Scientist: The target is an archaeal diphthamide synthase domain-containing protein: MRIAMISGGKDSIYAALLYGDIDLGVIFVYEFPRPSPHLLNIGKSIETLLLMGIPSIVIKLNKGREKIETIEALKKLGAKVIVAGDVYIDDHLRYMQSIADEIGAKLIEPLWSLDPVEVLYKEMEYGITTLFIGGISSLSSWIGKELSIDNVDDFIGYAKSIGIDPLGERGEYHTLVIYTPRHIQRLRYEIVRVDVFNDYLIARVI
The starting binder is a nanobody, numbered sequentially along its chain: QVQLQESGGGLVQAGGSLRLSCAASGNSKGLNLMGWYRQAPGKEREFVAAITEDGSTAYADSVKGRFTISRDNAKNTVYLQMNSLKPEDTAVYYCASNYSDYWGQGTQVTVSS

This is the structural model for those sequences.
């Protein structure tokens, strides 16, 4: 089975689209050091995957057993290929590679070692529209805003001016994909609140 | 669309105080996050402070302890109380919401040394 590691965000979805032959998307839920924008909006992450025709499952991992339980779940699913959207953080790649090795699956990282700005342009040029659902407080003017090819230059300019990676690989922000060329329609949503947690902002959508 | 009107800027000596106001009008639904931004001549726009509808706040490190953001939801108004002002705080101050780009002309704050 060819499995995509998916959050509903732009990078994991783009990685899955580049690979093309995904049987199942898997969303792992576990305790993060801060509230996860994707976990708090999990229903919309599931919905956006359905709109692009990717079957998905959600698996809760127990604190302190995340890696072991990930391995067990992917073995039970018969994973032969694991696709992920890591770009340049070595610890993320090593973590994913160690899981794939233990399962005897092939790890595919279509975005690995690419230039982060080029990745963002390629995502937007592909036709991805994505919603900022979380970010550091200096990104507050973008929270609840959609990113697409129409405004990606404005965002890149702003991100560089405040000294952050425009791709957000270190968790500076998180997005929820609203549309891709594989979506049968745009994801409908309404922002119902914004929460603040230690200078990190999270938009809640229904 | 919401319309935002900034006021309260002016000239003040270093160490002084100012209070900025931002009145929201028009379609005010979805003012979940309001913020203050500033831009000095020849510099990039920077984040100053943000406040959620329920009153949770976030601040830039450069203004923590000196600036206080607050809101009056009944008046649809957001305030920025600026204390212990420094010449480095000199800028045009803009109010913005999470559903719109920065508004209009802003309000000029000038801190003399």
């Amino acid at each position: 089975m060819r499995i995509a590691m998916i959050s509903g965000g732009k990078d994991s979805i783009y990685a899955a689209l580049l690979y093309g032959d995904i049987d199942l998307g898997v969303i792992f839920v576990y305790e993060f050091p801060r509230p996860s924008p994707h976990l708090l909006n999990i229903g919309k992450s599931i919905e956006t995957l359905l709109l692009m025709g990717i079957p998905s499952i959600v698996i809760k991992l127990n604190k302190g057993r995340e890696k072991i339980e990930t391995i067990e779940a992917l073995k039970k699913l018969g994973a032969k290929v694991i696709v992920a959207g890591d770009v340049y953080i070595d610890d993320h790649l090593r973590y994913m590679q160690s899981i794939a090795d233990e399962i005897g699956a092939k790890l595919i990282e279509p975005l690995w070692s690419l230039d982060p700005v080029e990745v963002l342009y390629k995502e937007m040029e592909y036709g991805i529209t994505t919603l900022f659902i979380g970010g550091i407080s200096s990104l507050s003017s973008w929270i609840g805003k959609e990113l697409s090819i129409d405004n990606v230059d404005d965002f890149i300019g702003y991100a560089k001016s405040i000294g952050i990676d425009p791709l957000g690989e270190r968790g500076e922000y998180h997005t929820l994909v609203i549309y891709t060329p594989r979506h049968i329609q745009r994801l409908r949503y309404e922002i119902v609140r914004v929460d603040v947690f230690n200078d990190y902002l999270i938009a809640r959508v229904i | 669309q919401v319309q935002l009107q900034e006021s309260g800027g002016g000239l003040v000596q270093a160490g002084g105080s100012l209070r900025l106001s931002c009145a929201a009008s028009g379609n005010s639904k979805g003012l979940n996050l309001m913020g203050w931004y500033r831009q000095a001549p020849g510099k990039e726009r920077e984040f100053v402070a943000a406040i959620t509808e329920d009153g949770s706040t976030a601040y830039a490190d450069s203004v923590k302890g000196r600036f206080t953001i607050s809101r009056d939801n009944a008046k649809n108004t957001v305030y920025l109380q600026m204390n212990s002002l420094k010449p480095e705080d000199t800028a045009v101050y803009y109010c913005a919401s999470n559903y719109s780009d920065y508004w209009g002309q802003g309000t000029q704050v000038t801190v003399s040394s």
Where do they meet?

Colleague: The site includes the target's helical S140 and S141, a strand from I191 to V196, and nearby K145, D199 and L201. Every structure and effect here is a prediction, with no binding measurements behind it.

Scientist: Each mutant is compared with the reference, the best design so far. How does Y102→L change predicted affinity?

Colleague: It holds about steady. Neither side chain at this CDR3 position makes lasting contact with the target, and the reference stays.

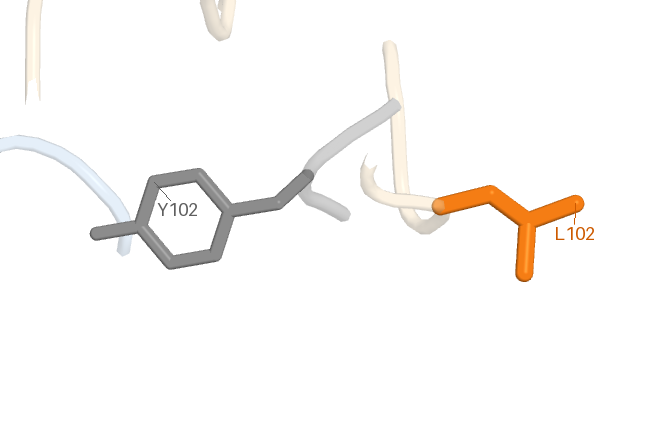
Y102→L, with the old side chain gray and the new orange; target residues, blue in these close-ups, are too distant to appear. The close-ups each come from a single predicted structure, whose polar contacts are dashed; a bond that most other predictions lack is treated as absent in the text.

Scientist: True or false: D101→Y weakens predicted binding.

Colleague: True, severely. The binder's D101 in CDR3 forms a salt bridge with target K145, while the mutant has no reliable binding pose. Tyrosine removes the charge and adds a large ring, and this swap cannot separate those effects.

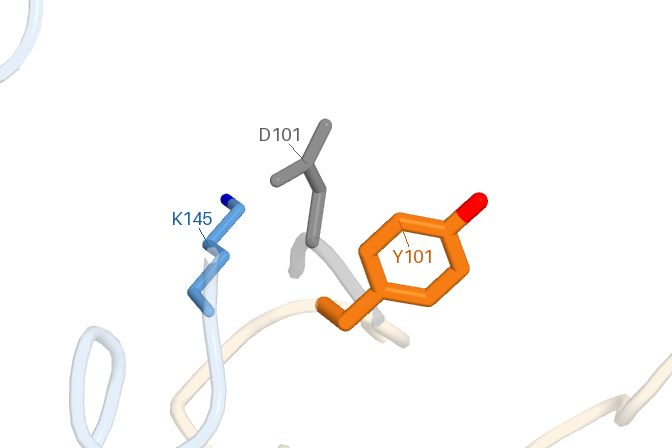
D101→Y with target K145.

Scientist: Does the A58→H mutant bind less well than the reference?

Colleague: Yes, far less well in the prediction. This CDR2 alanine rests against target D199. With histidine, no convincing complex emerges, perhaps because the ring needs more room.

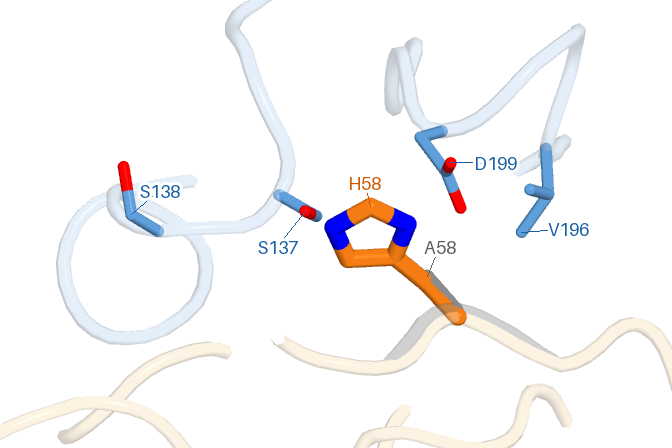
A58→H with target S137, S138, V196 and D199.

Scientist: Does L33→R favor binding or disfavor it?

Colleague: It is predicted to disfavor it strongly. The CDR1 leucine nestles against target S140, V194 and L201, and the mutant's placement is uncertain. A long, charged arginine probably suits that largely hydrophobic patch poorly.

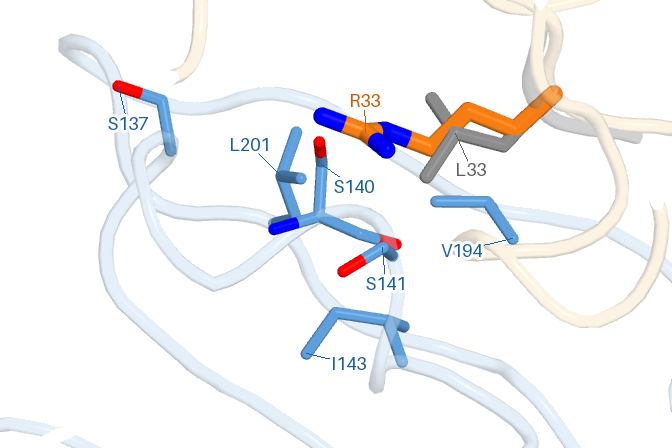
L33→R with target S140, V194 and L201.

Scientist: Is N32→Y + L33→F + S56→I + Y99→N expected to keep, gain or lose binding?

Colleague: To lose a great deal, with no dependable pose. All four original residues touch the target: N32 at R193 and V194, L33 at its hydrophobic patch, S56 at V196, and Y99 at I191. Adjacent aromatic rings might crowd CDR1, but no single swap can be blamed.

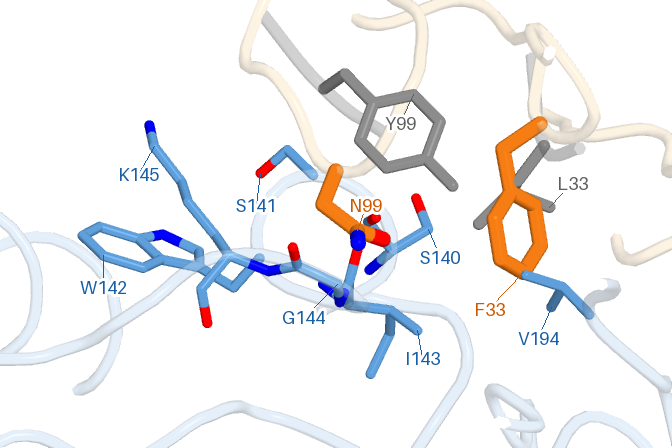
Y99→N and L33→F with target S140, K145 and V194.

Scientist: Describe the change in predicted affinity from N32→D + L33→F + N98→D + Y102→G.

Colleague: It falls sharply, and the binder finds no clear seat. N98 in CDR3 only brushes target I143 and K145, and Y102 has no stable contact. The leucine at binder position 33 is replaced again, making it a suspect, though the other swaps could contribute.

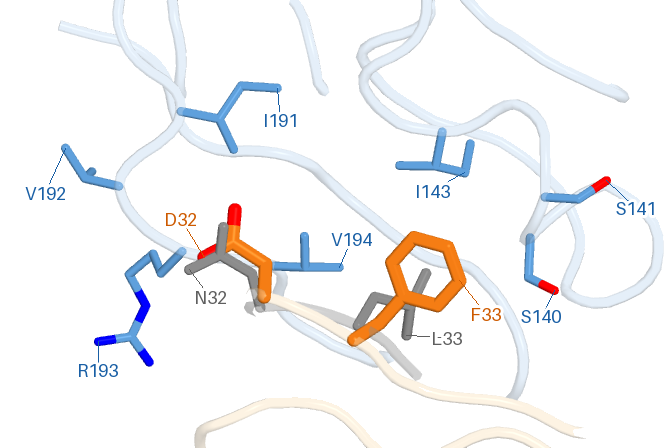
L33→F and N32→D with target S140, R193 and V194.

Scientist: True or false: N98→M makes a weaker binder.

Colleague: True, much weaker by prediction, and without a trustworthy pose. The asparagine's faint contacts with target I143 and K145 hardly explain that. Possibly the longer, nonpolar methionine disturbs the shape of CDR3.

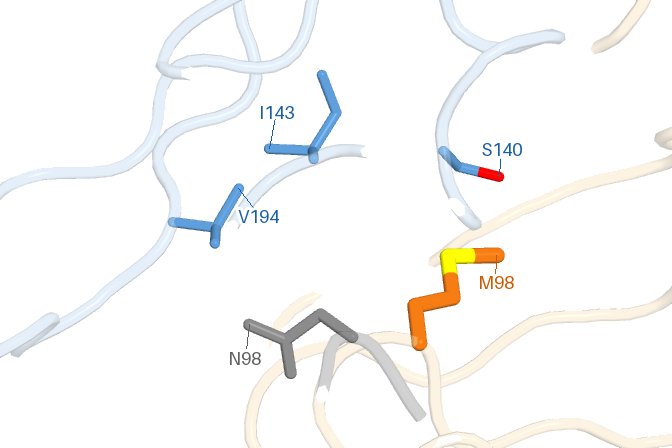
N98→M with target S140, I143 and V194.

Scientist: Does the A50→G mutant bind less well?

Colleague: Yes, predicted binding is far poorer, and the arrangement is unresolved. This CDR2 alanine only grazes target S140, so contacts say little. Glycine may loosen the backbone supporting the binding face.

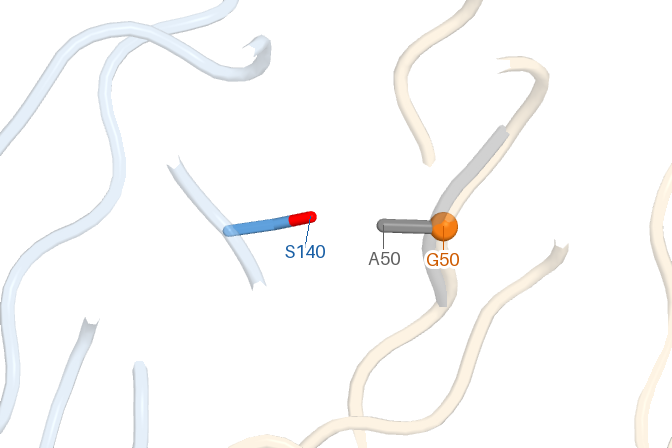
A50→G with target S140.

Scientist: Does Y99→V favor binding or disfavor it?

Colleague: It favors it in the prediction, and this becomes the reference. The CDR3 tyrosine leans on target I191, whereas valine has no steady contact, and the salt bridge from binder D101 to target K145 disappears. However, binder L33 gains target I143, and framework F47 gains target S140. The smaller side chain may let the nanobody settle differently.

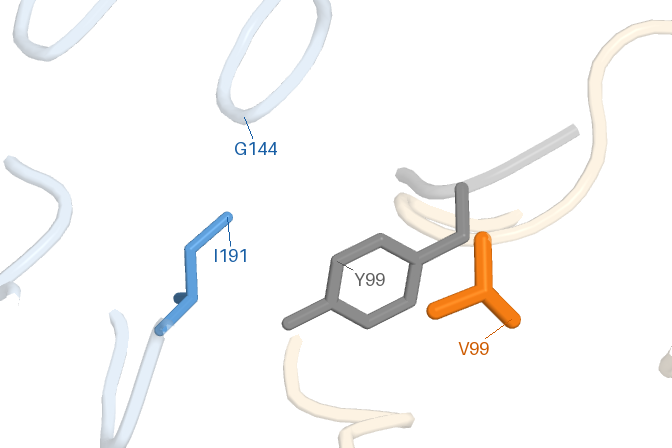
Y99→V with target G144 and I191.

Scientist: Should L33→V + T52→Q + A58→Y + S97→Q keep, gain or lose binding?

Colleague: It is expected to lose heavily, with no credible pose. Binder L33 and T52 both press on target V194, while A58 and S97 barely reach the target. Shortening the leucine while enlarging the other three could spoil the fit in several ways.

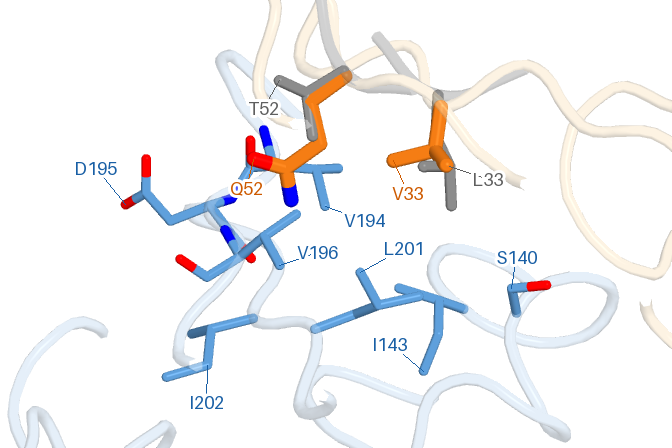
L33→V and T52→Q with target S140, V194 and L201.

Scientist: What happens to predicted affinity with G30→F + L33→N + A50→S + Y59→V?

Colleague: It drops steeply, and the complex is ill defined. Of these binder residues, only L33 makes substantial contact, with target S140, I143 and V194. Polar asparagine plausibly fits poorly there, although it isn't tested alone.

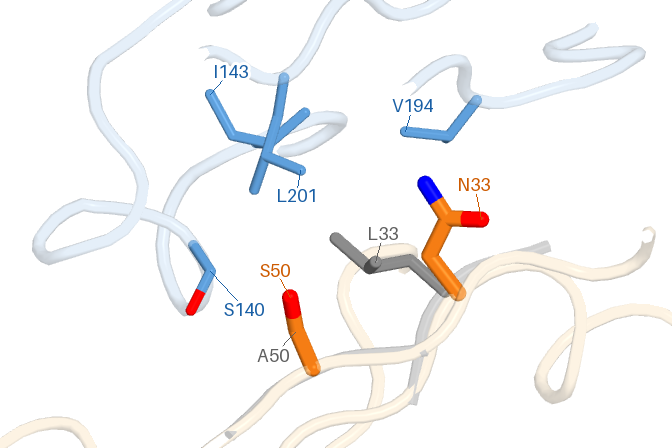
L33→N and A50→S with target S140, I143 and V194.

Scientist: True or false: T57→S weakens binding.

Colleague: False; predicted binding barely shifts, and the reference stays. Both residues at this CDR2 position just skim target V196, so threonine's extra methyl group seems dispensable.

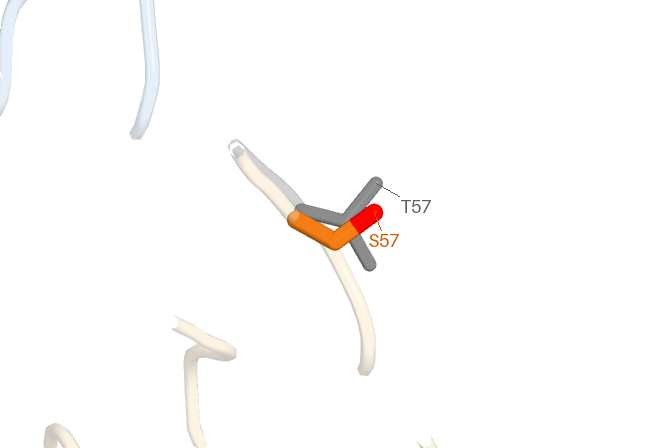
T57→S, with no target residue near enough to be drawn.

Scientist: Does the N32→L mutant bind less well than the reference?

Colleague: No, it is predicted to bind far better and becomes the reference. The CDR1 asparagine hydrogen-bonds to the backbone of target V192 and touches R193. Leucine gives up that bond but lies along target I191, V192 and R193, probably burying more nonpolar surface.

Elsewhere, binder N98 gains a hydrogen bond to target S140's backbone and contact with S141, and binder V99 reaches target I191. Binder L33 leaves target S140 and I143, and binder S100 loses a backbone hydrogen bond to target K145.

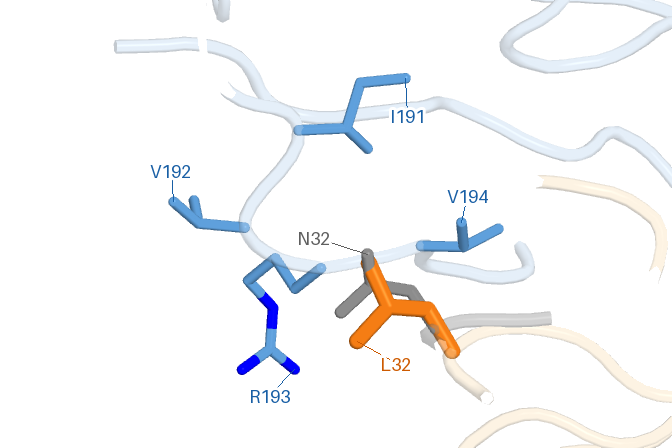
N32→L with target I191, V192, R193 and V194.

Scientist: Does L32→I + L33→D + Y59→S + N98→G favor binding or disfavor it?

Colleague: It strongly disfavors predicted binding, leaving the pose in doubt. Both leucines on the target strand change, and glycine removes the side chain that bonds to target S140. Binder Y59 has only glancing contacts. Aspartate beside hydrophobic target V194 and L201 looks costly, but the effects are entangled.

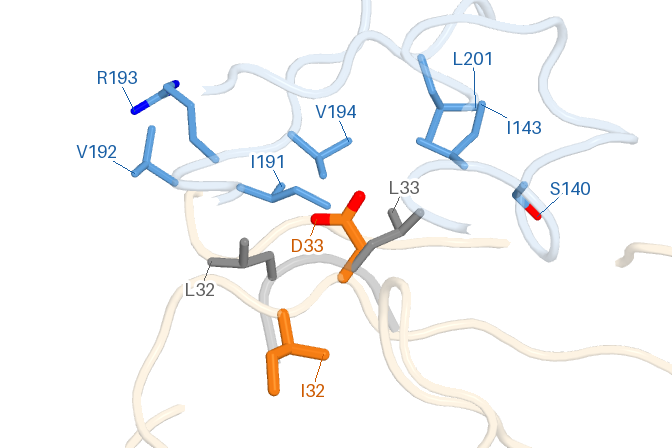
L33→D and L32→I with target I191, R193, V194 and L201.

Scientist: Is L33→V alone expected to keep, gain or lose binding?

Colleague: To lose a lot. Valine still meets target V194 and L201 and even adds S140, while binder L32 gains target V194 and binder S100 regains target K145. But binder F47 loses target S140, and binder N98 loses its hydrogen bond to target S140 and its contact with S141. The shorter side chain may shift the nanobody's seating, suggesting that shape matters alongside hydrophobicity.

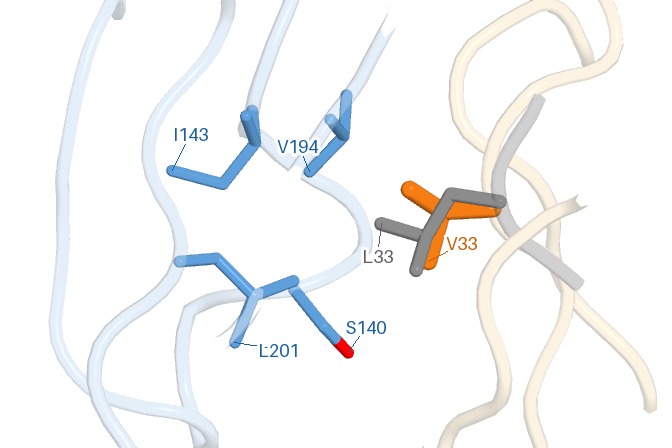
L33→V with target S140, I143, V194 and L201.

Scientist: Describe the change in predicted affinity from G30→R + S56→E + N98→S + D101→N.

Colleague: It rises, making this the reference. In CDR1, R30 hydrogen-bonds to the backbone of target V192, where glycine had no steady contact. In CDR2, E56 keeps serine's contact with target V196 and adds a hydrogen bond to its backbone, despite the like charge of target D195 nearby. Binder S98 preserves the bond to target S140.

Binder N101 only brushes target K145, giving up the salt bridge present in the previous reference. That bridge therefore seems optional, which points to bulk as the trouble with D101→Y. The new hydrogen bonds may explain the gain, but no swap is isolated.

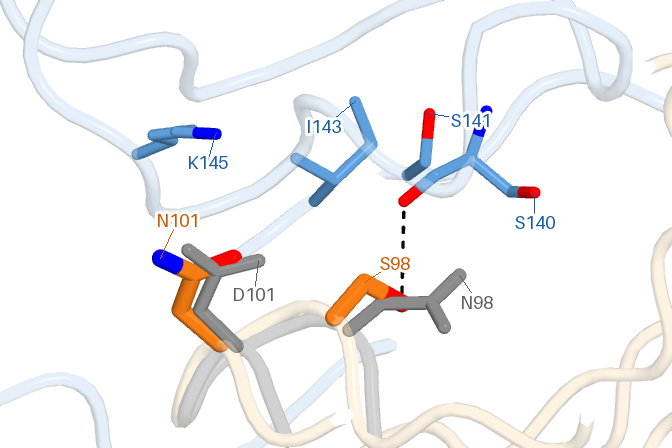
N98→S and D101→N with target S140, S141, I143 and K145.

Scientist: Which design is best overall?

Colleague: That one, carrying G30→R + N32→L + S56→E + N98→S + Y99→V + D101→N. It has a confidently modelled interface and far better predicted binding than the start: QVQLQESGGGLVQAGGSLRLSCAASGNSKRLLLMGWYRQAPGKEREFVAAITEDGETAYADSVKGRFTISRDNAKNTVYLQMNSLKPEDTAVYYCASSVSNYWGQGTQVTVSS

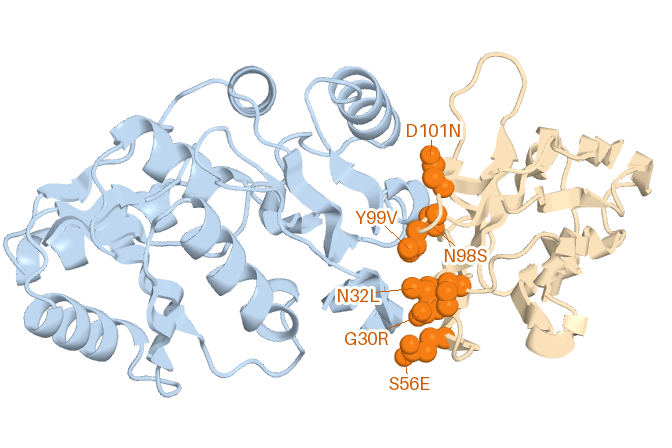
The final complex, with the target pale blue, the binder pale orange and the changed side chains as orange spheres.

Scientist: What does this target want from a binder?

Colleague: The predictions favor leucines at binder positions 32 and 33, covering the target strand from I191 to V194, and valine over tyrosine at 99. They accommodate a small polar residue at 98, bonding to target S140, and R30 and E56 reaching the strand's backbone.

The binder's framework residues Y37, F47 and W103 supply aromatic contacts around target S140 and S141. Binder D54 and K64 form salt bridges with target R193 and D199, though none of these five is varied.

Binder positions 57 and 102 tolerate the swaps tried. The predictions argue against replacing L33, even with valine, and against histidine at 58, methionine at 98, tyrosine at 101 or glycine at 50.